User: A histidine in a loop of the target, just ahead of a threonine and a tyrosine, stands out at this site. The target is a bacterial 6-carboxy-5,6,7,8-tetrahydropterin synthase, and the design is a 66-residue minibinder.

Target sequence: MPYELKIETAFAAAHNLLNYCGQCENLHGHNWKIEIYVQGSELDKSGMLIDFKILKDHTNTILDVLDHTYLNELPIFTDKSPSSELIAEYIFIELEKMLSELPVQVKKIVAWESEKAAASFFR

Starting binder: GMKVLRSRKGEKSLFIHGYDKNGEEFWMLILKQGKLYPVVLWDKDNNILVEATFTFKELIEFLESL

A model of the two together, with the target as the first chain:
Amino acid sequence: MPYELKIETAFAAAHNLLNYCGQCENLHGHNWKIEIYVQGSELDKSGMLIDFKILKDHTNTILDVLDHTYLNELPIFTDKSPSSELIAEYIFIELEKMLSELPVQVKKIVAWESEKAAASFFR
Amino acid sequence: GMKVLRSRKGEKSLFIHGYDKNGEEFWMLILKQGKLYPVVLWDKDNNILVEATFTFKELIEFLESL
């Protein structure tokens, strides 16, 4: 009987995507909205899967690496196009590490680059 | 003129956090791409106020306007 929690947060950054010829596209800034889904079946003695404040704090620690940066220069995106897909994947993997000792699993990360376009990463 | 609180320099990038002449907080990324300077400017609410590519002369004029 799994429980699921969702939080939303955001970060602002800029990137260039590489075209098929290896040329950088124009620089684009975004305010990415990030949706985080976690799940599990074990509640603590207060009836919580995980405290929302703790989940938000862990998530924001990850996003601080990305926020107000030029993503292409971050070591995590060396030789990669820092797409919304790769951003979602990065956040997922880092949050998994931070939650590894708790009875909670990261289910899905959704990165909205605009109001109408998002990429997701899940296992 | 602008007041710079903090700046961060990368290999081809300069990131500025500061206040403009009207006291409004901003964040700005300036890249060097050959002879051109792509710029993104965000306000305190992360709205993008500027996304443009400048020549060096235009960049200097833009910075002086802040």

How do they meet?

Model: That histidine is the target's His68, and the binder's Arg8, Phe15, Trp27, Trp42 and Asn46 gather around it. The binder's strands also cover the target's Leu27, Gly29 and Tyr70, while binder residues 11 to 13 hydrogen-bond to the target's Glu73. Every structure here is a model, and every effect on binding is computed from it, not measured. Each candidate is compared with the working design, the best so far.

User: What happens with the binder mutations L31Y and E51F together?

Model: Predicted binding is much weaker. Leu31 normally rests against the target's Leu27 and Tyr70, and Glu51 hydrogen-bonds to the target's His28 and the backbone of Gly29. Phenylalanine cannot make those bonds, and tyrosine may be too bulky, but the candidate cannot be placed reliably, so neither explanation is established.

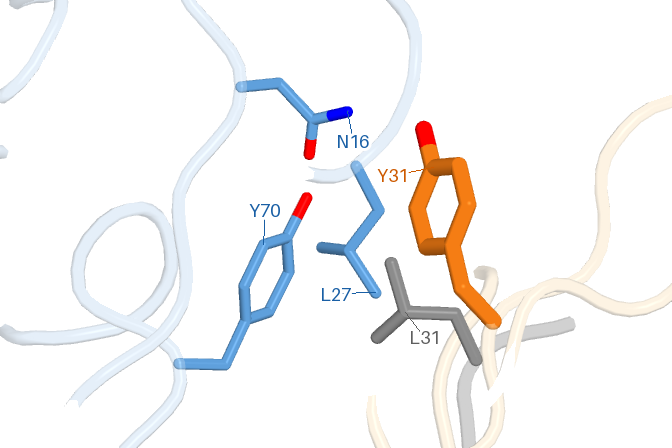
L31Y beside the target's Asn16, Leu27 and Tyr70, with the old side chain gray, the new one orange and target residues blue. The close-ups each come from a single predicted structure, whose polar contacts are dashed; the discussion ignores those that don't recur across predictions.

User: And F15H with L31F?

Model: Predicted affinity falls sharply. The binder's Phe15 lies against the target's His68 and Thr69, and histidine offers a smaller, more polar ring there, while position 31 again grows. The modelled complex is too uncertain to show new contacts or divide the blame.

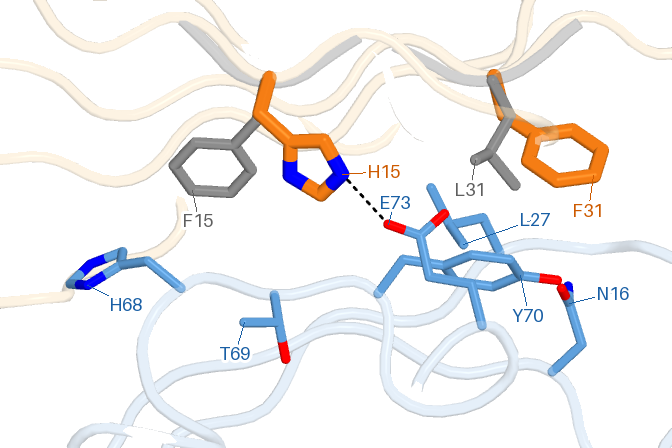
F15H and L31F with the target's Asn16, Leu27, His68, Thr69, Tyr70 and Glu73.

User: What about P38F and I48F?

Model: The predicted effect is neutral. Phe38 keeps proline's contact with the target's Leu27 and adds His28, and Phe48 extends from the target's Gly29 to His30 and Asn31. Yet the binder's Leu29 and Val40 lose touch with Leu27, so gains and losses may cancel. The starting binder remains the working design.

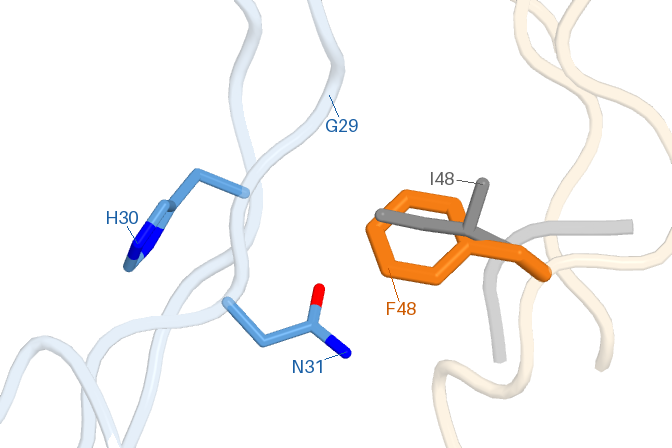
I48F near the target's Gly29, His30 and Asn31.

User: How do D45G and I48M fare?

Model: Predicted binding is weaker. The binder's Asp45 only grazes the target's Asn31, and glycine gives that up, while Met48 meets the target's Gly29 as isoleucine does. The binder's Glu51 also loses its hydrogen bond to His28. Both replacements are more flexible and might loosen these loop positions, though their effects cannot be separated.

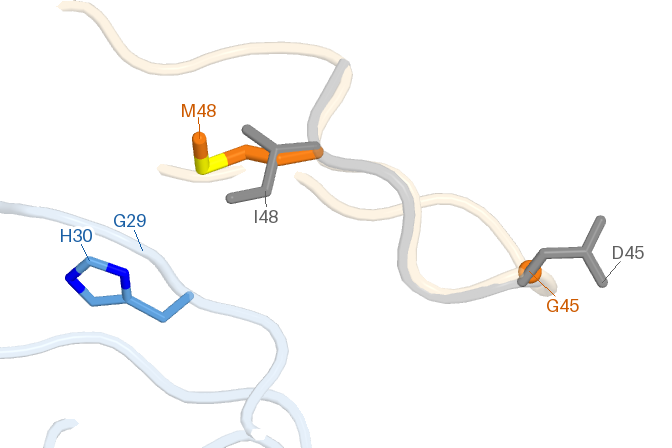
I48M and D45G, with the target's Gly29 and His30.

User: What does L31F do alone?

Model: Its predicted effect is negative. Leucine's fit against the target's Leu27 and Tyr70 gives way to a complex with no dependable arrangement. Every candidate with a ring at binder position 31 shares that problem, which suggests that the spot suits a compact, branched hydrocarbon better than a broad, rigid side chain.

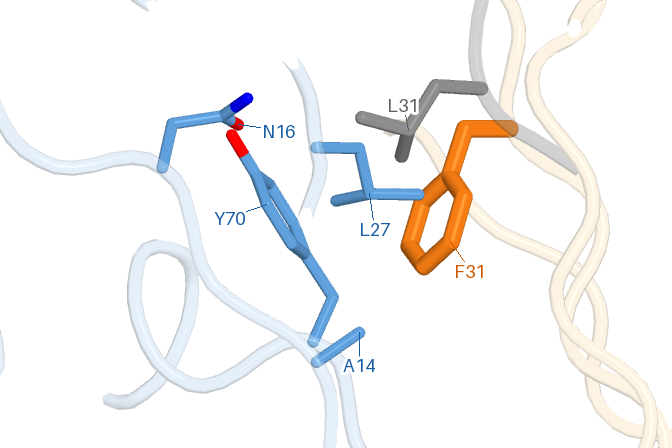
L31F among the target's Ala14, Asn16, Leu27 and Tyr70.

User: Suppose the mutations are R8K and W27L.

Model: Predicted affinity falls. The binder's Arg8 hydrogen-bonds to the backbone of the target's His68, whereas lysine merely brushes Asp67, His68 and Thr69. Leucine at binder position 27 still touches His68, with less surface to offer than tryptophan. Arginine's reach and forked tip may matter more than its charge, but either mutation could be responsible.

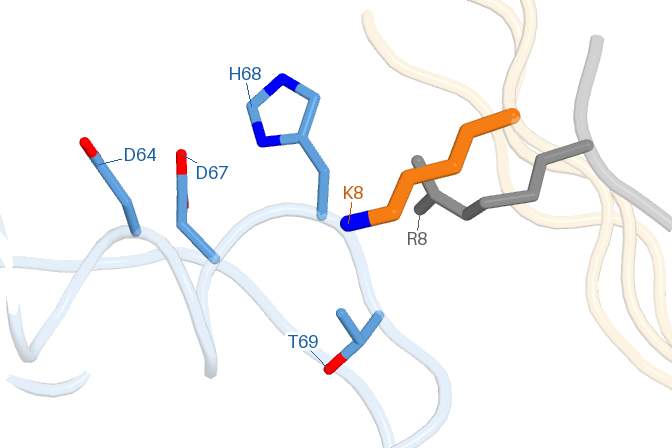
R8K with the target's Asp64, Asp67, His68 and Thr69.

User: And V40I with E51I?

Model: The pair gives weaker predicted binding. Ile40 keeps valine's contact with the target's Leu27 but loses Gly29. Ile51 cannot replace glutamate's hydrogen bonds to His28 and Gly29 and finds no lasting partner. A nonpolar side chain may be wasted there, although the mutation at 40 could also contribute.

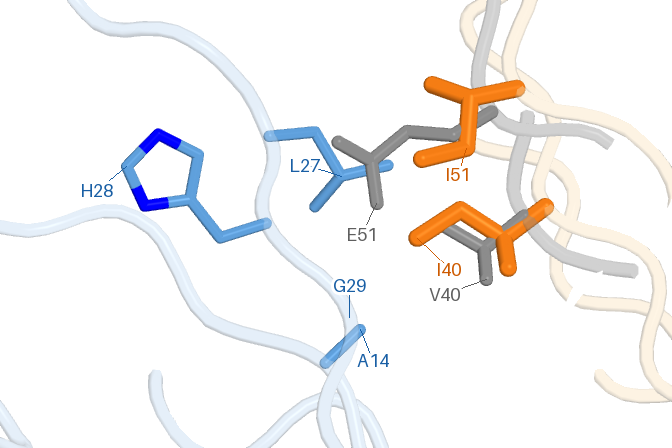
V40I and E51I with the target's Ala14, Leu27, His28 and Gly29.

User: What comes of N46L?

Model: The predicted effect is negative. The binder's Asn46 touches the target's Ala12 and Asn31 and hydrogen-bonds to His68. Leucine keeps Ala12 and bonds to Asn31 through its own backbone, but the His68 bond disappears, as does the bond from the binder's Glu51 to His28. The sizes are similar, so the polar amide is probably what is missed.

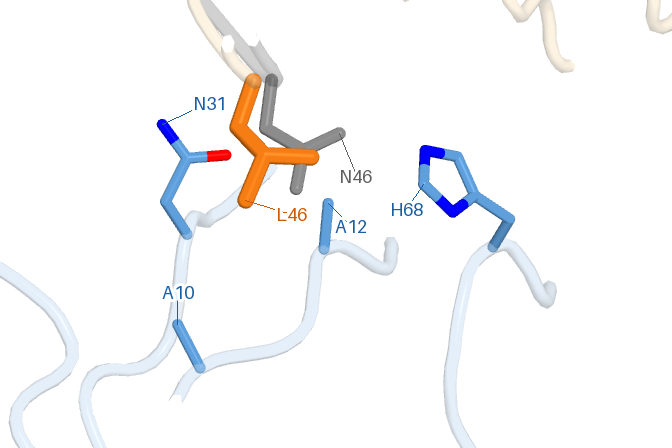
N46L with the target's Ala10, Ala12, Asn31 and His68.

User: How about S7T and E11I?

Model: Predicted affinity rises, and this candidate becomes the working design. Neither serine nor threonine at binder position 7 engages the target consistently, and position 11 bonds to the target's Glu73 through its backbone either way. Nearby, the binder's Leu29 shifts from Leu27 toward Thr69. These contacts do not explain the gain. Removing a negative charge near Glu73 could help, as could threonine's liking for strands, but neither mutation is tested alone.

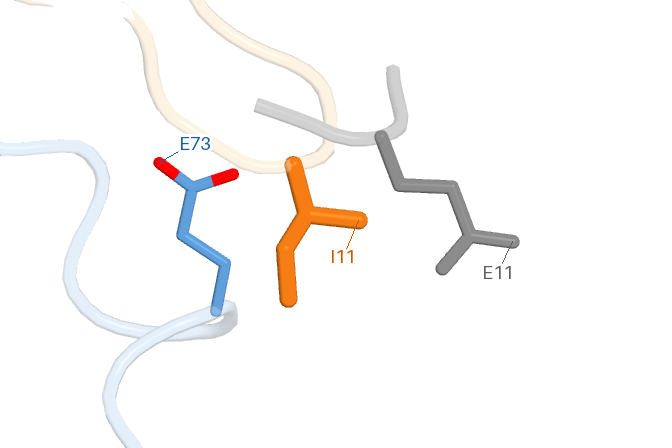
E11I beside the target's Glu73.

User: From there, what do K12N and L29V do?

Model: They make predicted binding far weaker. Binder position 12 keeps its backbone bond to the target's Glu73, but loses a positive charge near that acid. Leu29 now sits against the target's His68 and Thr69, and the shorter valine only skims those two and Tyr70. Poorer filling and a lost attraction may add up.

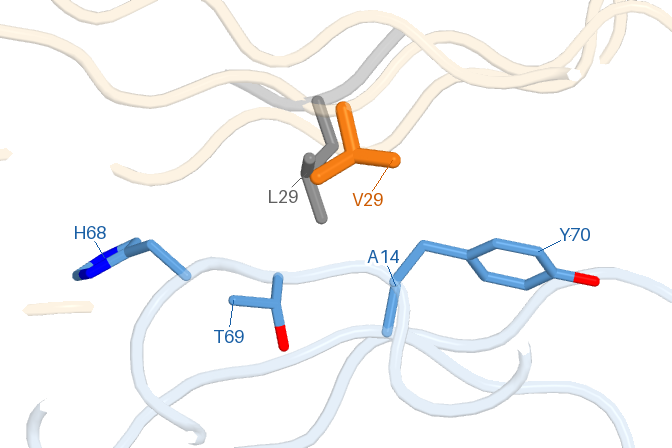
L29V with the target's Ala14, His68, Thr69 and Tyr70.

User: And L29V paired with Q33E?

Model: Predicted affinity falls. Valine again trades leucine's close fit for glancing contacts. The binder's Gln33 has no regular partner, and glutamate comes only faintly into touch with the target's Asn16 and Glu25, the latter a like charge and an unlikely source of compensation.

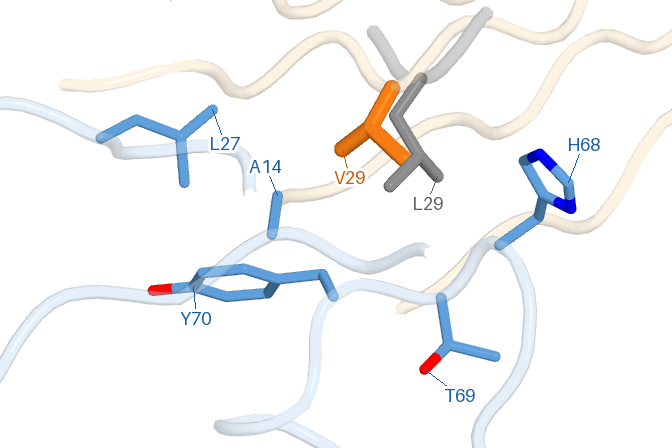
L29V with the target's Ala14, Leu27, His68, Thr69 and Tyr70.

User: What about L29V by itself?

Model: The predicted effect is negative here too. Valine, one carbon smaller, hardly reaches the target's His68, Thr69 and Tyr70, and a new contact between the binder's Ser13 and Tyr70 does not make up for it. This mutation suffices for a loss, and the steeper drop alongside K12N suggests a separate cost for replacing Lys12.

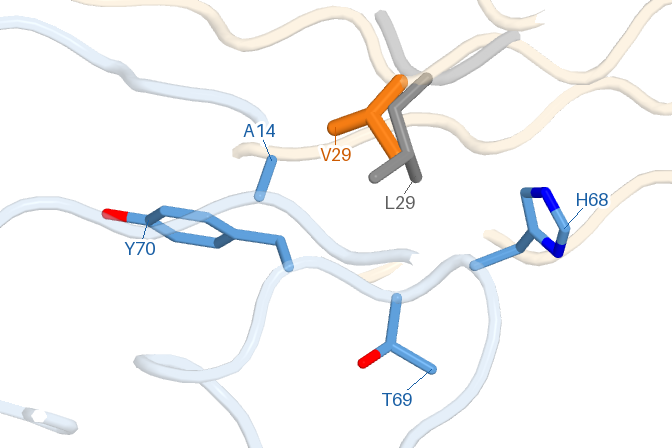
L29V alone, with the target's Ala14, His68, Thr69 and Tyr70.

User: What does E51K do?

Model: Predicted binding is much stronger, making this the new working design. Glutamate's bonds to the target's His28 and Gly29 go, and lysine instead lies along Glu25 and Asn26, hydrogen-bonding to the backbone of Glu25. A positive charge plausibly suits that acidic neighbor, though no salt bridge to it appears.

The binder also resettles. Its Arg6 gains a salt bridge with the target's Asp67 and a contact with His68, its Arg8 trades the backbone of His68 for that of Asp64, and its Trp27 leaves His68. The benefit may come from this whole arrangement.

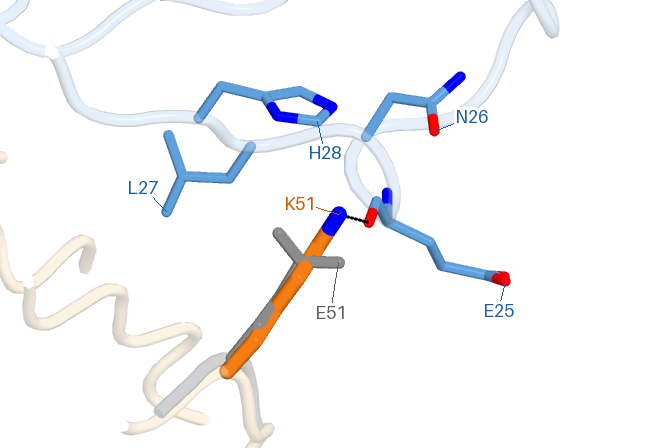
E51K with the target's Glu25, Asn26, Leu27 and His28, the old binder laid onto the new pose.

User: And the opposite charge swap, K44E?

Model: Predicted affinity is essentially unchanged, so Lys44 stays. Either side chain in this binder loop makes only slight contact with the target's Asn31. Charge seems to count for little at such a peripheral position.

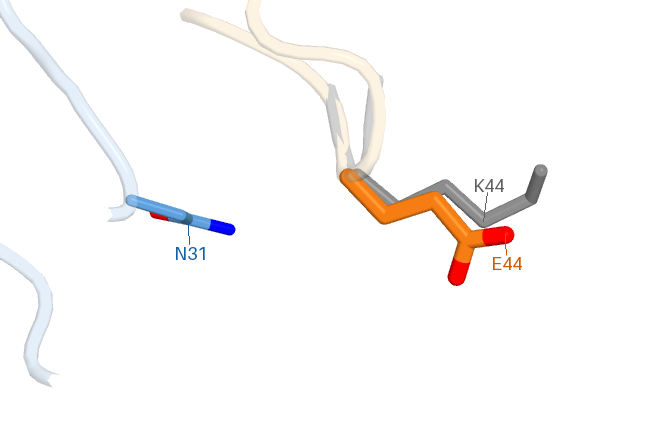
K44E near the target's Asn31.

User: How does L29I compare?

Model: Predicted binding is about the same, and leucine is kept. In the current arrangement, the binder's Leu29 contacts the target's Ala14 and Tyr70. Isoleucine holds both and adds Leu27, while the binder's Val40 loses His28. Isoleucine branches like valine but matches leucine in size, so volume appears to matter more than branching, although valine is tested only in the earlier arrangement.

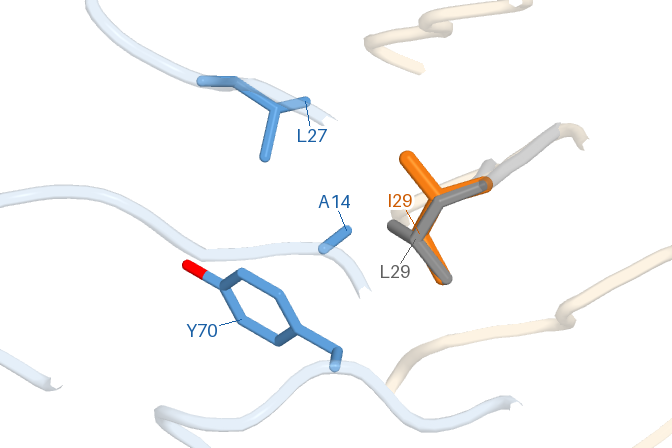
L29I with the target's Ala14, Leu27 and Tyr70.

User: What is the effect of F15R?

Model: The predicted effect is strongly negative. The binder's Phe15 spans the target's Ala12, Ala13, His68 and Thr69. Arginine retains only His68 of these and adds a hydrogen bond to the backbone of Asp67. Meanwhile the binder's Arg6 loses its salt bridge to Asp67, and Arg8 loses its bond to that residue's backbone. The new arginine seems to displace its neighbors while leaving a largely nonpolar patch poorly covered.

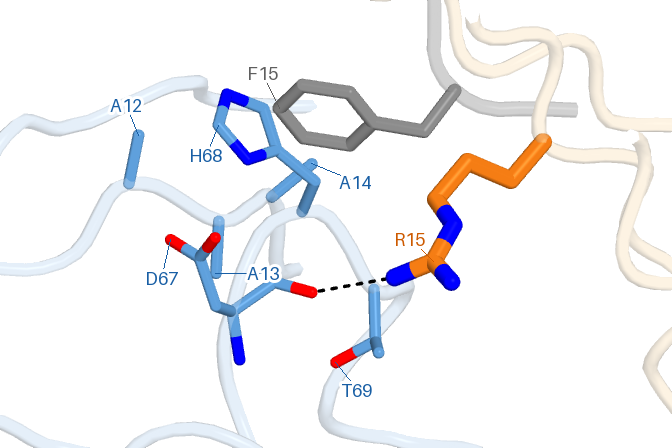
F15R with the target's Ala12, Ala13, Ala14, Asp67, His68 and Thr69.

User: Which design comes out best overall?

Model: The one carrying S7T, E11I and E51K. Its predicted binding is much stronger than the starting binder's, and its interface is modelled with confidence.

Final binder: GMKVLRTRKGIKSLFIHGYDKNGEEFWMLILKQGKLYPVVLWDKDNNILVKATFTFKELIEFLESL

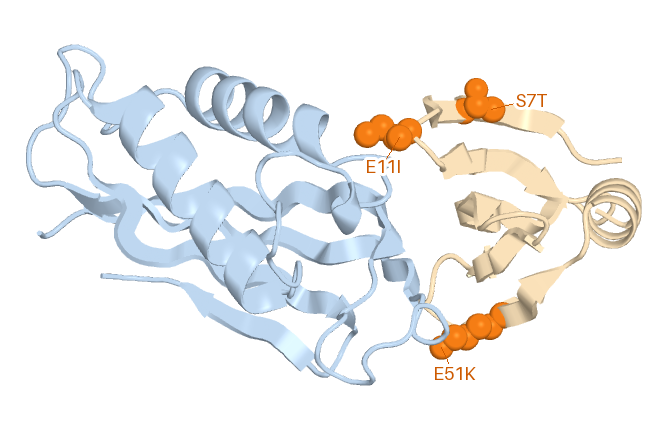
The whole final complex, with the target pale blue, the binder pale orange and side chains that differ from the start as orange spheres.

User: So what does this target want from a binder?

Model: The predictions favor a nonpolar center with polar anchors around it. In the center, the binder's Phe15 covers the target's Ala12, Ala13, His68 and Thr69, position 29 takes leucine or isoleucine against Ala14 and Tyr70, and Leu31 fits against Leu27 and Tyr70. The binder's Val40 and Trp42 extend that cover along the target's Leu27 to Asn31.

At the edges, they favor lysine at binder position 51 beside the target's Glu25, and a polar Asn46, which in the final model bonds to the backbones of Asn31 and Glu113. The binder's Arg6 and Arg8 hold the target's Asp64 and Asp67, its His17 bonds to His68, and its residues 11 to 13 grip Glu73. Thr7 and Ile11 are supported only as a pair, and position 44 tolerates either charge.

The predictions argue against rings at binder position 31, valine at 29, arginine at 15, leucine at 46 and probably asparagine at 12. Extra bulk at 38 and 48 together adds local contacts without raising predicted affinity.